# Side-chain edits at a nanobody interface with a Microbulbifer TfoX/Sxy family protein

A glutamate on the last helix of the target, a TfoX/Sxy family protein from Microbulbifer, marked the spot where CDR1 and CDR3 of the starting nanobody converged. All structures and binding outcomes described here were computed, not measured.

Target sequence: MSSEEELLSRVRKAFSQVPNVTERRMFGSMGFLVNGNLCIGCRPERIMCRIDPELHDKAIAQNGCRTVVMRGHEYRGWVYVDADSVRTQHSLKRWIDQALSYVESLPPKER

Starting nanobody: DVQLQASGGGSVQAGGSLRLSCVASQNPSDFYSFGWYRQVPGSQRERVALIMYDITHYAGSVEGRFTISRDNAKNSIYLQMNNLKPEDSAVYYCRATRYGEYWGQGTQVTVSS

Computed backbone of the complex, before any changes:
């Protein structure tokens, strides 16, 4: 069993007590939505976290965390965190909790 | 149920200091984050400070003057407020998040010129 499969299992464990979570398969990744808002996107090599945009600069100052860039656009409040930076459940939970703290405060989405 | 008890407010002259305390009914490590908010009559609450693990964030109007901290052994979150200004006068509320949000009752801070 690869460490990548372990990462998805570890993310699921971190969400096990969170209410109103749905999983949605996305191209190449598994999305974890809280009240319909994307919170975590998981691939074997990294997670994508939706965090408070006001905390973005502090987040990317940490090793293994970088801004999500799509088609040349930087997405403030969205970061990738390398799997190598979250090898322990404690380190993984620190990032997931940052995302949960922000996403749980958002208005629910029906999609 | 989670209960938050805020205290430490009072009256102080401009330039003075106050330390607010928020005691949680559970270990602070059980929550994602804590924050201090303030509200003047007729306005919406505004976030003043946030602490999440070792990450802190402040509103621009208080950065450099206020410090949020956590003491897990005492189930307590603090807001040290230095160099207070009349515009800092407000009711201050602590907030915690995990599976939703929880609020303490307010504590009044009054800064006279």
């Amino acid at each position: 069993m690869s460490s990548e499969e372990e990462l998805l299992s570890r993310v699921r464990k971190a969400f096990s007590q969170v209410p109103n979570v749905t999983e949605r398969r996305m191209f190449g990744s598994m999305g974890f939505l809280v009240n319909g808002n994307l919170c975590i996107g998981c691939r074997p090599e990294r997670i994508m976290c939706r965090i408070d945009p006001e905390l973005h600069d502090k987040a990317i100052a940490q090793n293994g965390c970088r801004t999500v860039v799509m088609r040349g656009h930087e997405y403030r409040g969205w970061v990738y965190v390398d799997a190598d930076s979250v090898r322990t459940q404690h380190s993984l939970k620190r990032w997931i909790d940052q995302a949960l703290s922000y996403v749980e405060s958002l208005p629910p989405k029906e999609r | 149920d989670v209960q938050l008890q805020a205290s430490g407010g009072g009256s102080v002259q401009a330039g003075g200091s106050l330390r607010l305390s928020c005691v949680a009914s559970q270990n602070p490590s059980d929550f994602y984050s804590f924050g201090w908010y303030r509200q003047v009559p007729g306005s919406q609450r505004e976030r003043v400070a946030l602490i999440m693990y070792d990450i802190t964030h402040y509103a621009g109007s208080v950065e450099g003057r206020f410090t949020i901290s956590r003491d897990n052994a005492k189930n307590s979150i603090y807001l040290q407020m230095n160099n207070l200004k009349p515009e800092d006068s407000a009711v201050y509320y602590c907030r915690a998040t995990r599976y939703g949000e929880y609020w303490g009752q307010g504590t009044q801070v009054t800064v006279s010129s």

Residues are numbered sequentially along each chain, not by an antibody scheme. The glutamate, target E104, accepted hydrogen bonds from binder Y32 and from the backbone of binder Y99 and G100. CDR2 stretched from target R94, D97, Q98 and S101, on the same helix, to another helix bearing E54, L55 and K58. Framework residue R47 formed salt bridges with target D52 and E54.

## I55Y/R98G

Predicted binding of the I55Y/R98G mutant was far weaker than that of the starting design. Binder I55 in CDR2 had only grazed target L55, K58 and Q98, and R98 in CDR3 had made little contact with target E104. The mutant could not be placed reliably, and these marginal contacts did not explain the loss. Added bulk at 55 or a more flexible CDR3 may have contributed.

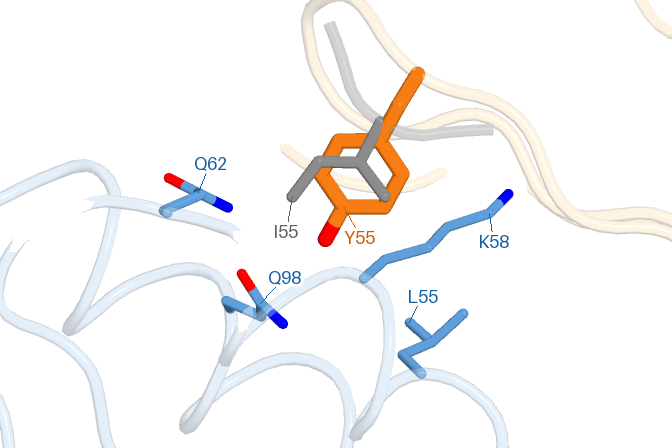
Binder edit I55Y is shown near target L55, K58, Q62 and Q98, with the old side chain in gray, the new one in orange and target residues in blue. Only one of the repeated predictions is pictured each time, with dashes for its possible hydrogen bonds; a bond that most other predictions lack is treated as absent in the text.

## Y32P/Y99E

Y32P/Y99E was predicted to bind far worse than the starting design. Binder Y32 had rested against target D97, L100, S101 and E104, while Y99 had covered the target loop of Q17, V18 and P19. No dependable binding mode emerged. Removing both rings probably cost much of the contact surface, although the edits could not be judged separately.

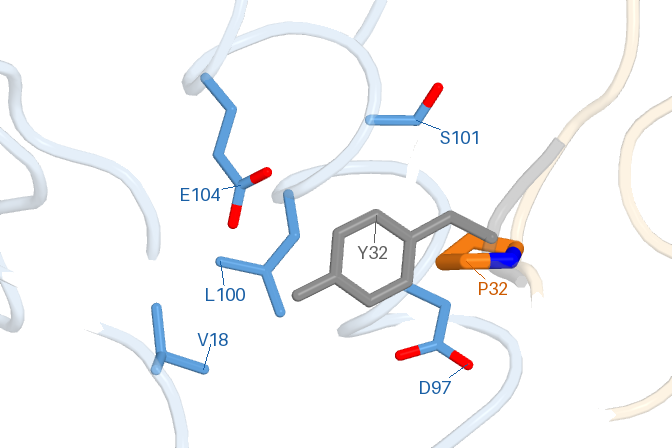
Binder edit Y32P is overlaid on the earlier design's pose, beside target V18, D97, L100, S101 and E104.

## Y99H/E101Q

The CDR3 pair Y99H/E101Q was computed to be favorable, and this mutant became the current lead. Like the tyrosine, binder H99 lay against target Q17, V18 and P19, hydrogen-bonded to the Q17 backbone and used its own backbone to bond with target E104. Binder Q101 touched target S105, whereas E101 had lacked a stable partner. Removing a negative charge near target E104 may have helped, but neither edit was tested alone.

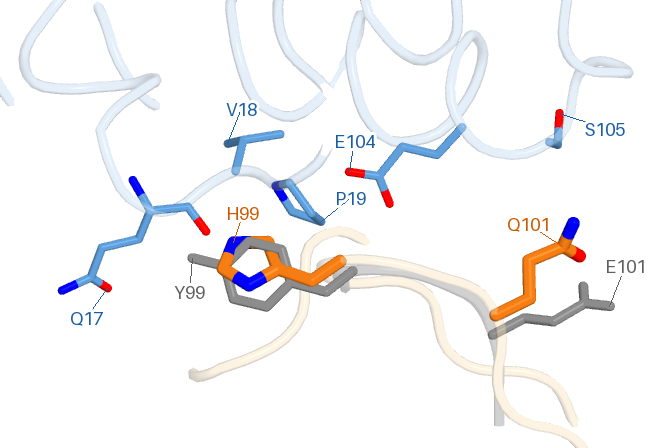
Binder edits Y99H/E101Q appear with target Q17, V18, P19, E104 and S105.

## H57W

With H57W, predicted binding was stronger than for the current lead, and the edit was carried forward. This CDR2 residue stayed against target E54 and L55 but gave up its hydrogen bond to E54. Also lost were the salt bridge from binder R47 to target E54 and the contacts of binder L50 and Q101 with target L55 and S105, respectively. The broad indole may have compensated by burying more of the target leucine and the glutamate's aliphatic stem.

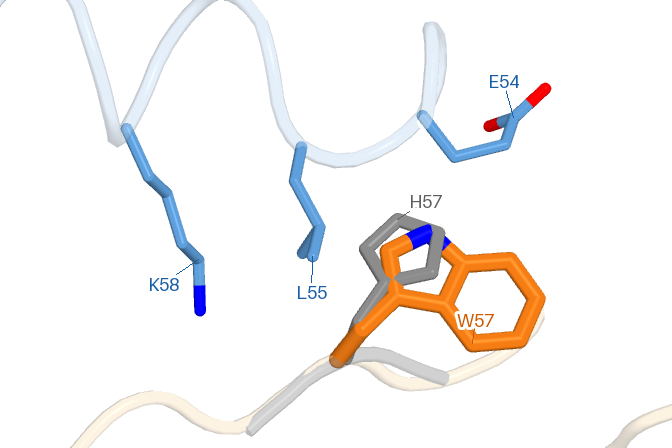
Binder edit H57W is drawn beside target E54, L55 and K58.

## Y53E/I55N

The Y53E/I55N mutant was expected to be a much weaker binder than the current lead. In CDR2, Y53 had lain across target R94 and D97 and hydrogen-bonded to D97. Binder E53 still met target R94 and bonded to target H90, but lost D97, plausibly through repulsion between carboxylates. Binder N55 remained peripheral, just brushing target K58 and Q98. Position 53 showed the clearer structural change, though its share of the loss was not isolated.

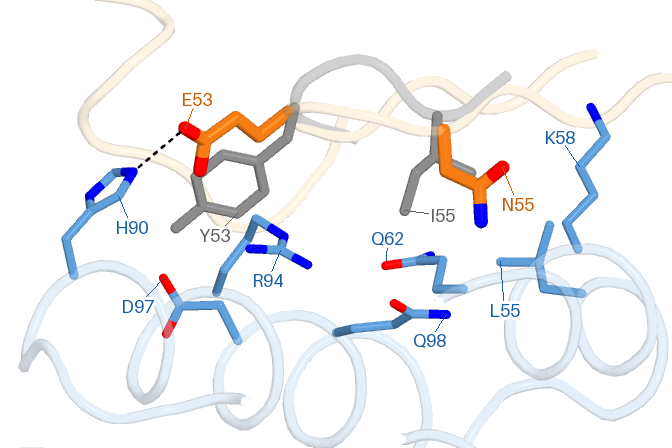
Binder edits Y53E/I55N are shown among target L55, K58, Q62, H90, R94, D97 and Q98.

## Y32K

Y32K was computed to be strongly unfavorable. The lysine reached target D97 and L100 but lost the tyrosine's contacts with S101 and E104, including the hydrogen bond. In CDR3, T97 lost a hydrogen bond to target S101, and H99 lost its contact with target V18 and its backbone bond to E104. A flexible, charged chain appeared to be a poor substitute for a ring that both covered the helix and supported CDR3.

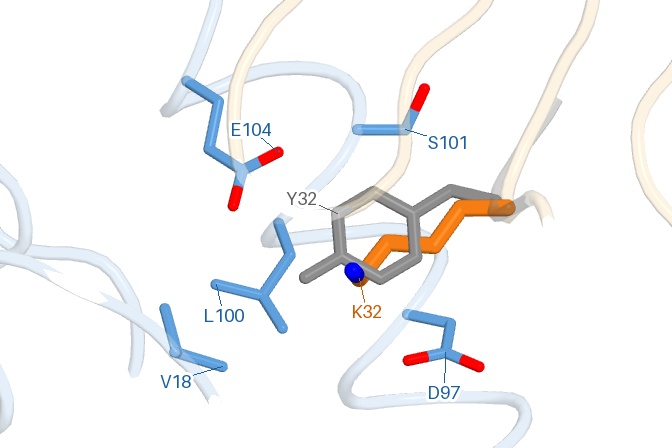
Binder edit Y32K appears with target V18, D97, L100, S101 and E104.

## T97I

The T97I mutant was predicted to bind better and became the current lead. At this CDR3 position, isoleucine traded the threonine's hydrogen bond to target S101 for close contact with S101 and E104. Binder I55 settled against target L55, and Q101 regained target S105 and bonded to its backbone, while binder Y32 lost its hydrogen bond to E104. Even on this polar helix, filling space with a nonpolar side chain seemed to be worth more than the bonds surrendered.

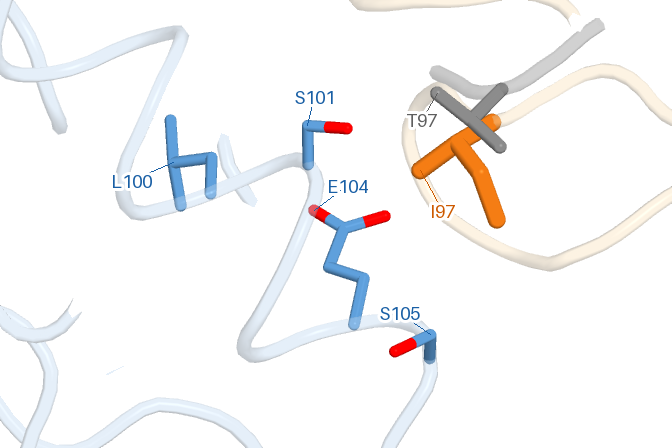
Binder edit T97I is drawn with target L100, S101, E104 and S105.

## L50I/W57F

L50I/W57F made predicted binding much weaker than that of the current lead. Binder F57 still contacted target E54 and L55, while I50 lost the leucine's faint contact with target D52 and L55. Binder R47 came to touch target E54, but I55 left target L55 and Q101 lost its bond to the S105 backbone. Either the smaller ring or a beta-branched residue at 50 could have altered how CDR2 sat.

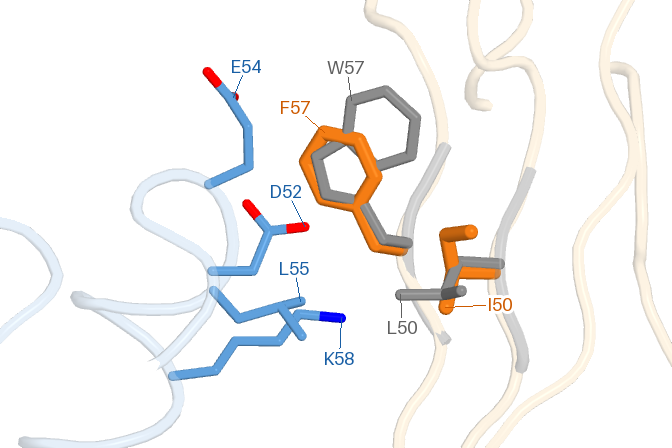
Binder edits L50I/W57F are shown beside target D52, E54, L55 and K58.

## Y32L/S33I

The CDR1 mutant Y32L/S33I was predicted to bind far worse. It could not be positioned with confidence, so its new contacts were unknown. The edits removed both the ring that spanned target D97, L100, S101 and E104 and the serine hydroxyl that bonded to S101. Either loss, or crowding by the isoleucine, could have dislodged CDR1.

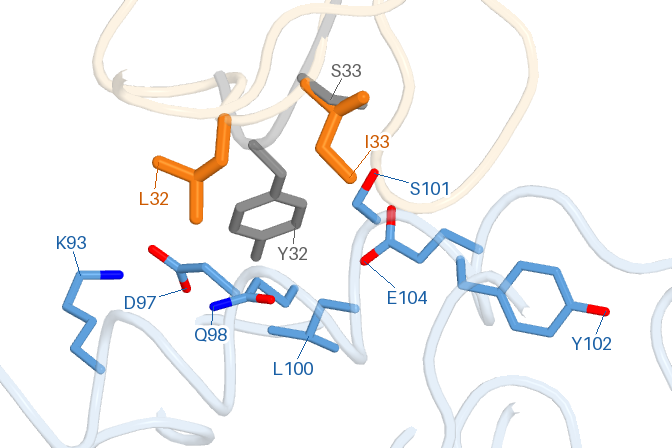
Binder edits Y32L/S33I are superimposed on the earlier design's pose, with target K93, D97, Q98, L100, S101, Y102 and E104.

## D54E/R98S

D54E/R98S was computed to be unfavorable. The lengthened acid at binder position 54 kept the CDR2 salt bridge to target R94, and S98, like the arginine, only skirted target E104. The losses lay on either side of position 98: binder I97 left target E104, and H99 lost its contact and hydrogen bond with target Q17. The arginine may have helped shape CDR3, although a cost from D54E could not be excluded.

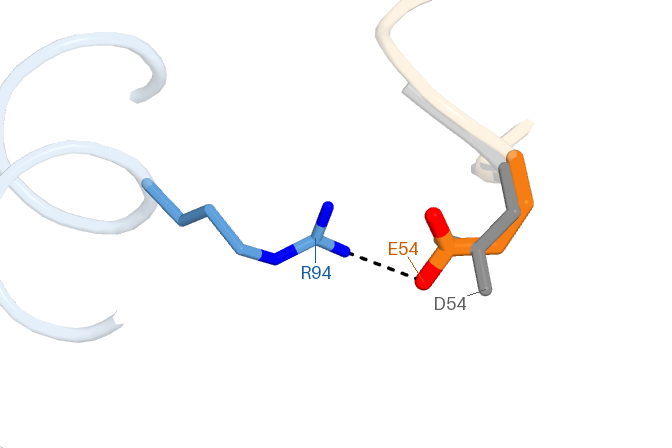
Binder edit D54E appears next to target R94.

## W57L/H99G

W57L/H99G was expected to give a weaker binder than the current lead. Binder L57 retained target E54 and L55. G99 kept the backbone bond to target E104 but, lacking a side chain, lost Q17, V18 and P19. Elsewhere, binder M52 gained contact with target S101 and I55 lost target L55. Less buried surface at either edited position could account for the result.

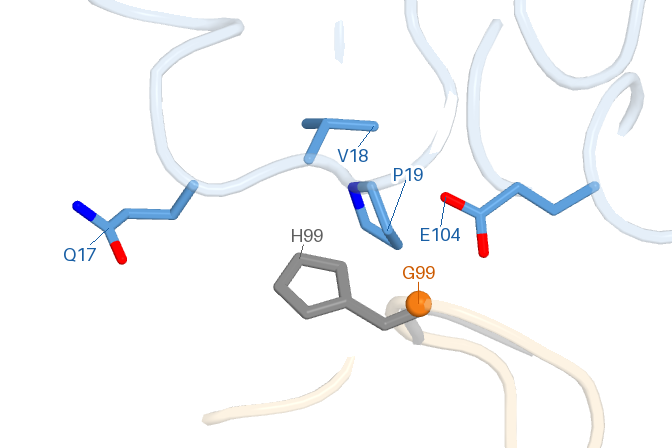
Binder edit H99G is shown with target Q17, V18, P19 and E104.

## Y32H/Q101G

For Y32H/Q101G, predicted binding was far weaker. Binder H32 hydrogen-bonded to target D97 and touched L100 and S101, but fell short of E104. Binder G101 lost both the contact with target S105 and the bond to its backbone. Together the edits appeared to loosen the hold on the end of the helix.

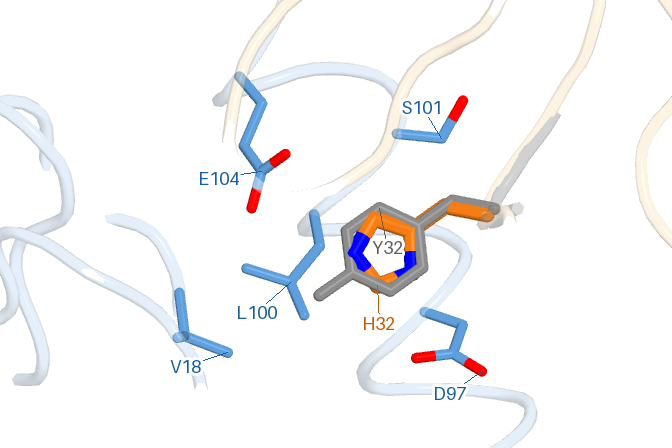
Binder edit Y32H is drawn near target V18, D97, L100, S101 and E104.

## M52N

The M52N mutant was predicted to bind worse than the current lead. In CDR2, methionine had leaned on target Q98, whereas asparagine hydrogen-bonded to target S101. The new bond probably did not repay the lost packing and the cost of drawing a polar amide out of water.

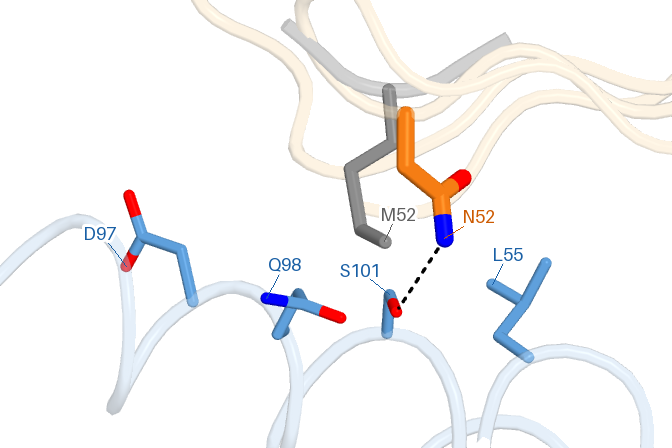
Binder edit M52N appears among target L55, D97, Q98 and S101.

## Y32F

Y32F led to weaker predicted binding. Phenylalanine kept the ring's contacts with target D97, L100, S101 and E104, and the tyrosine made no hydrogen bond to the target in the current lead, so local contacts did not explain the result. However, binder H99 no longer lay against target Q17, and Q101 lost target S105 entirely, suggesting that the hydroxyl indirectly helped position CDR3.

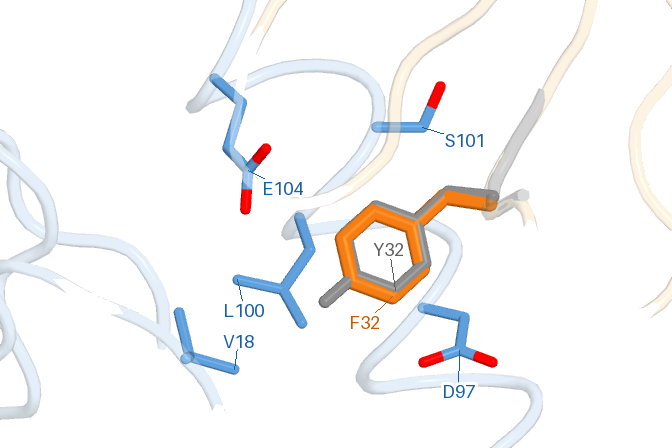
Binder edit Y32F is shown beside target V18, D97, L100, S101 and E104.

## Y32M

The Y32M mutant was expected to be a weaker binder. Methionine covered target D97, L100 and S101 but not E104, and binder I97 lost its contact with target S101. The penalty was smaller than for lysine in an earlier lead, consistent with an uncharged, nonpolar chain replacing part of the ring's surface.

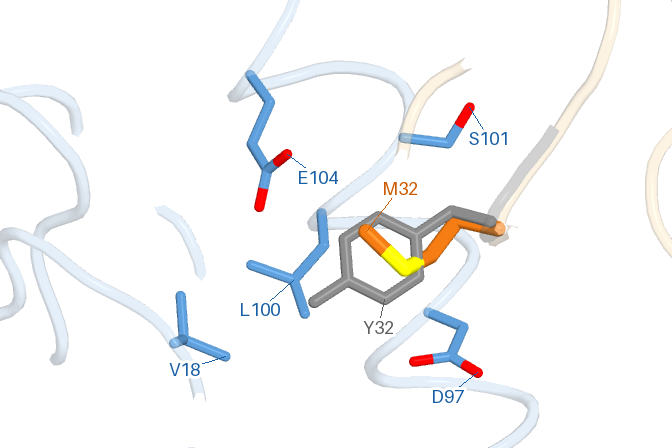
Binder edit Y32M is drawn with target V18, D97, L100, S101 and E104.

## I97K

I97K was computed to be highly unfavorable. The lysine hydrogen-bonded to target S105 and the S101 backbone, and binder Y32 recovered its bond to target E104. However, the isoleucine's packing against target S101 and E104 disappeared, binder Q101 lost target S105, and I55 lost target L55. New hydrogen bonds apparently could not offset poorer packing and a partly buried charge.

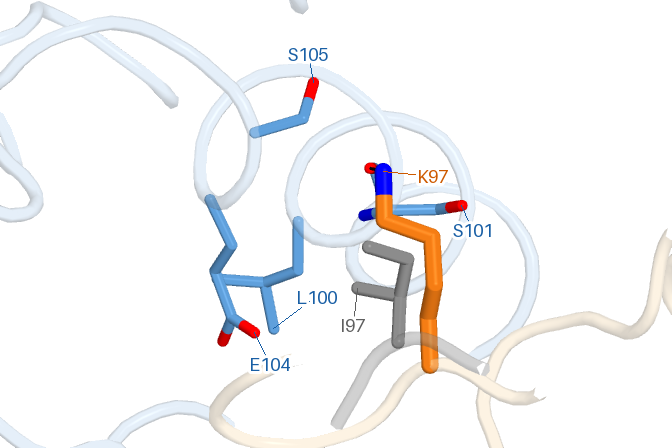
Binder edit I97K appears beside target L100, S101, E104 and S105.

## H57W/T97I/Y99H/E101Q

The best design overall carried H57W/T97I/Y99H/E101Q. It was predicted to bind far better than the starting nanobody, and its interface was modelled with confidence.

Final nanobody: DVQLQASGGGSVQAGGSLRLSCVASQNPSDFYSFGWYRQVPGSQRERVALIMYDITWYAGSVEGRFTISRDNAKNSIYLQMNNLKPEDSAVYYCRAIRHGQYWGQGTQVTVSS

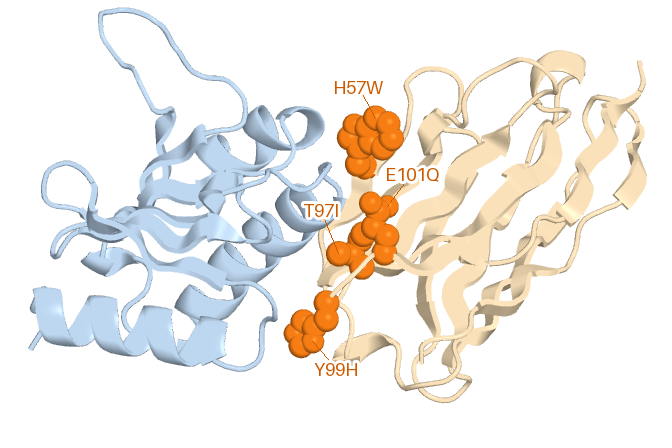
The final complex is shown with the target in pale blue, the binder in pale orange and the side chains that differ from the start as orange spheres.

The predictions favored a binder that covered the target helix from D97 to S105 with aromatic and nonpolar side chains: tyrosine at binder position 32, isoleucine at 97 and methionine at 52. Even phenylalanine did not fully replace Y32. Over target E54 and L55, they favored tryptophan at binder position 57. Binder H99 and Q101 were favored as a pair, facing the target's Q17 to P19 loop and S105, respectively.

The favored design also retained binder S33 against target S101, Y53 and D54 around target R94 and D97, and the CDR3 backbone bonds to target E104, although none was tested in isolation. The predictions argued against lysine at binder positions 32 or 97, against trading nonpolar packing for extra hydrogen bonds, and against assuming that lightly engaged residues such as binder I55 and R98 were free to change together.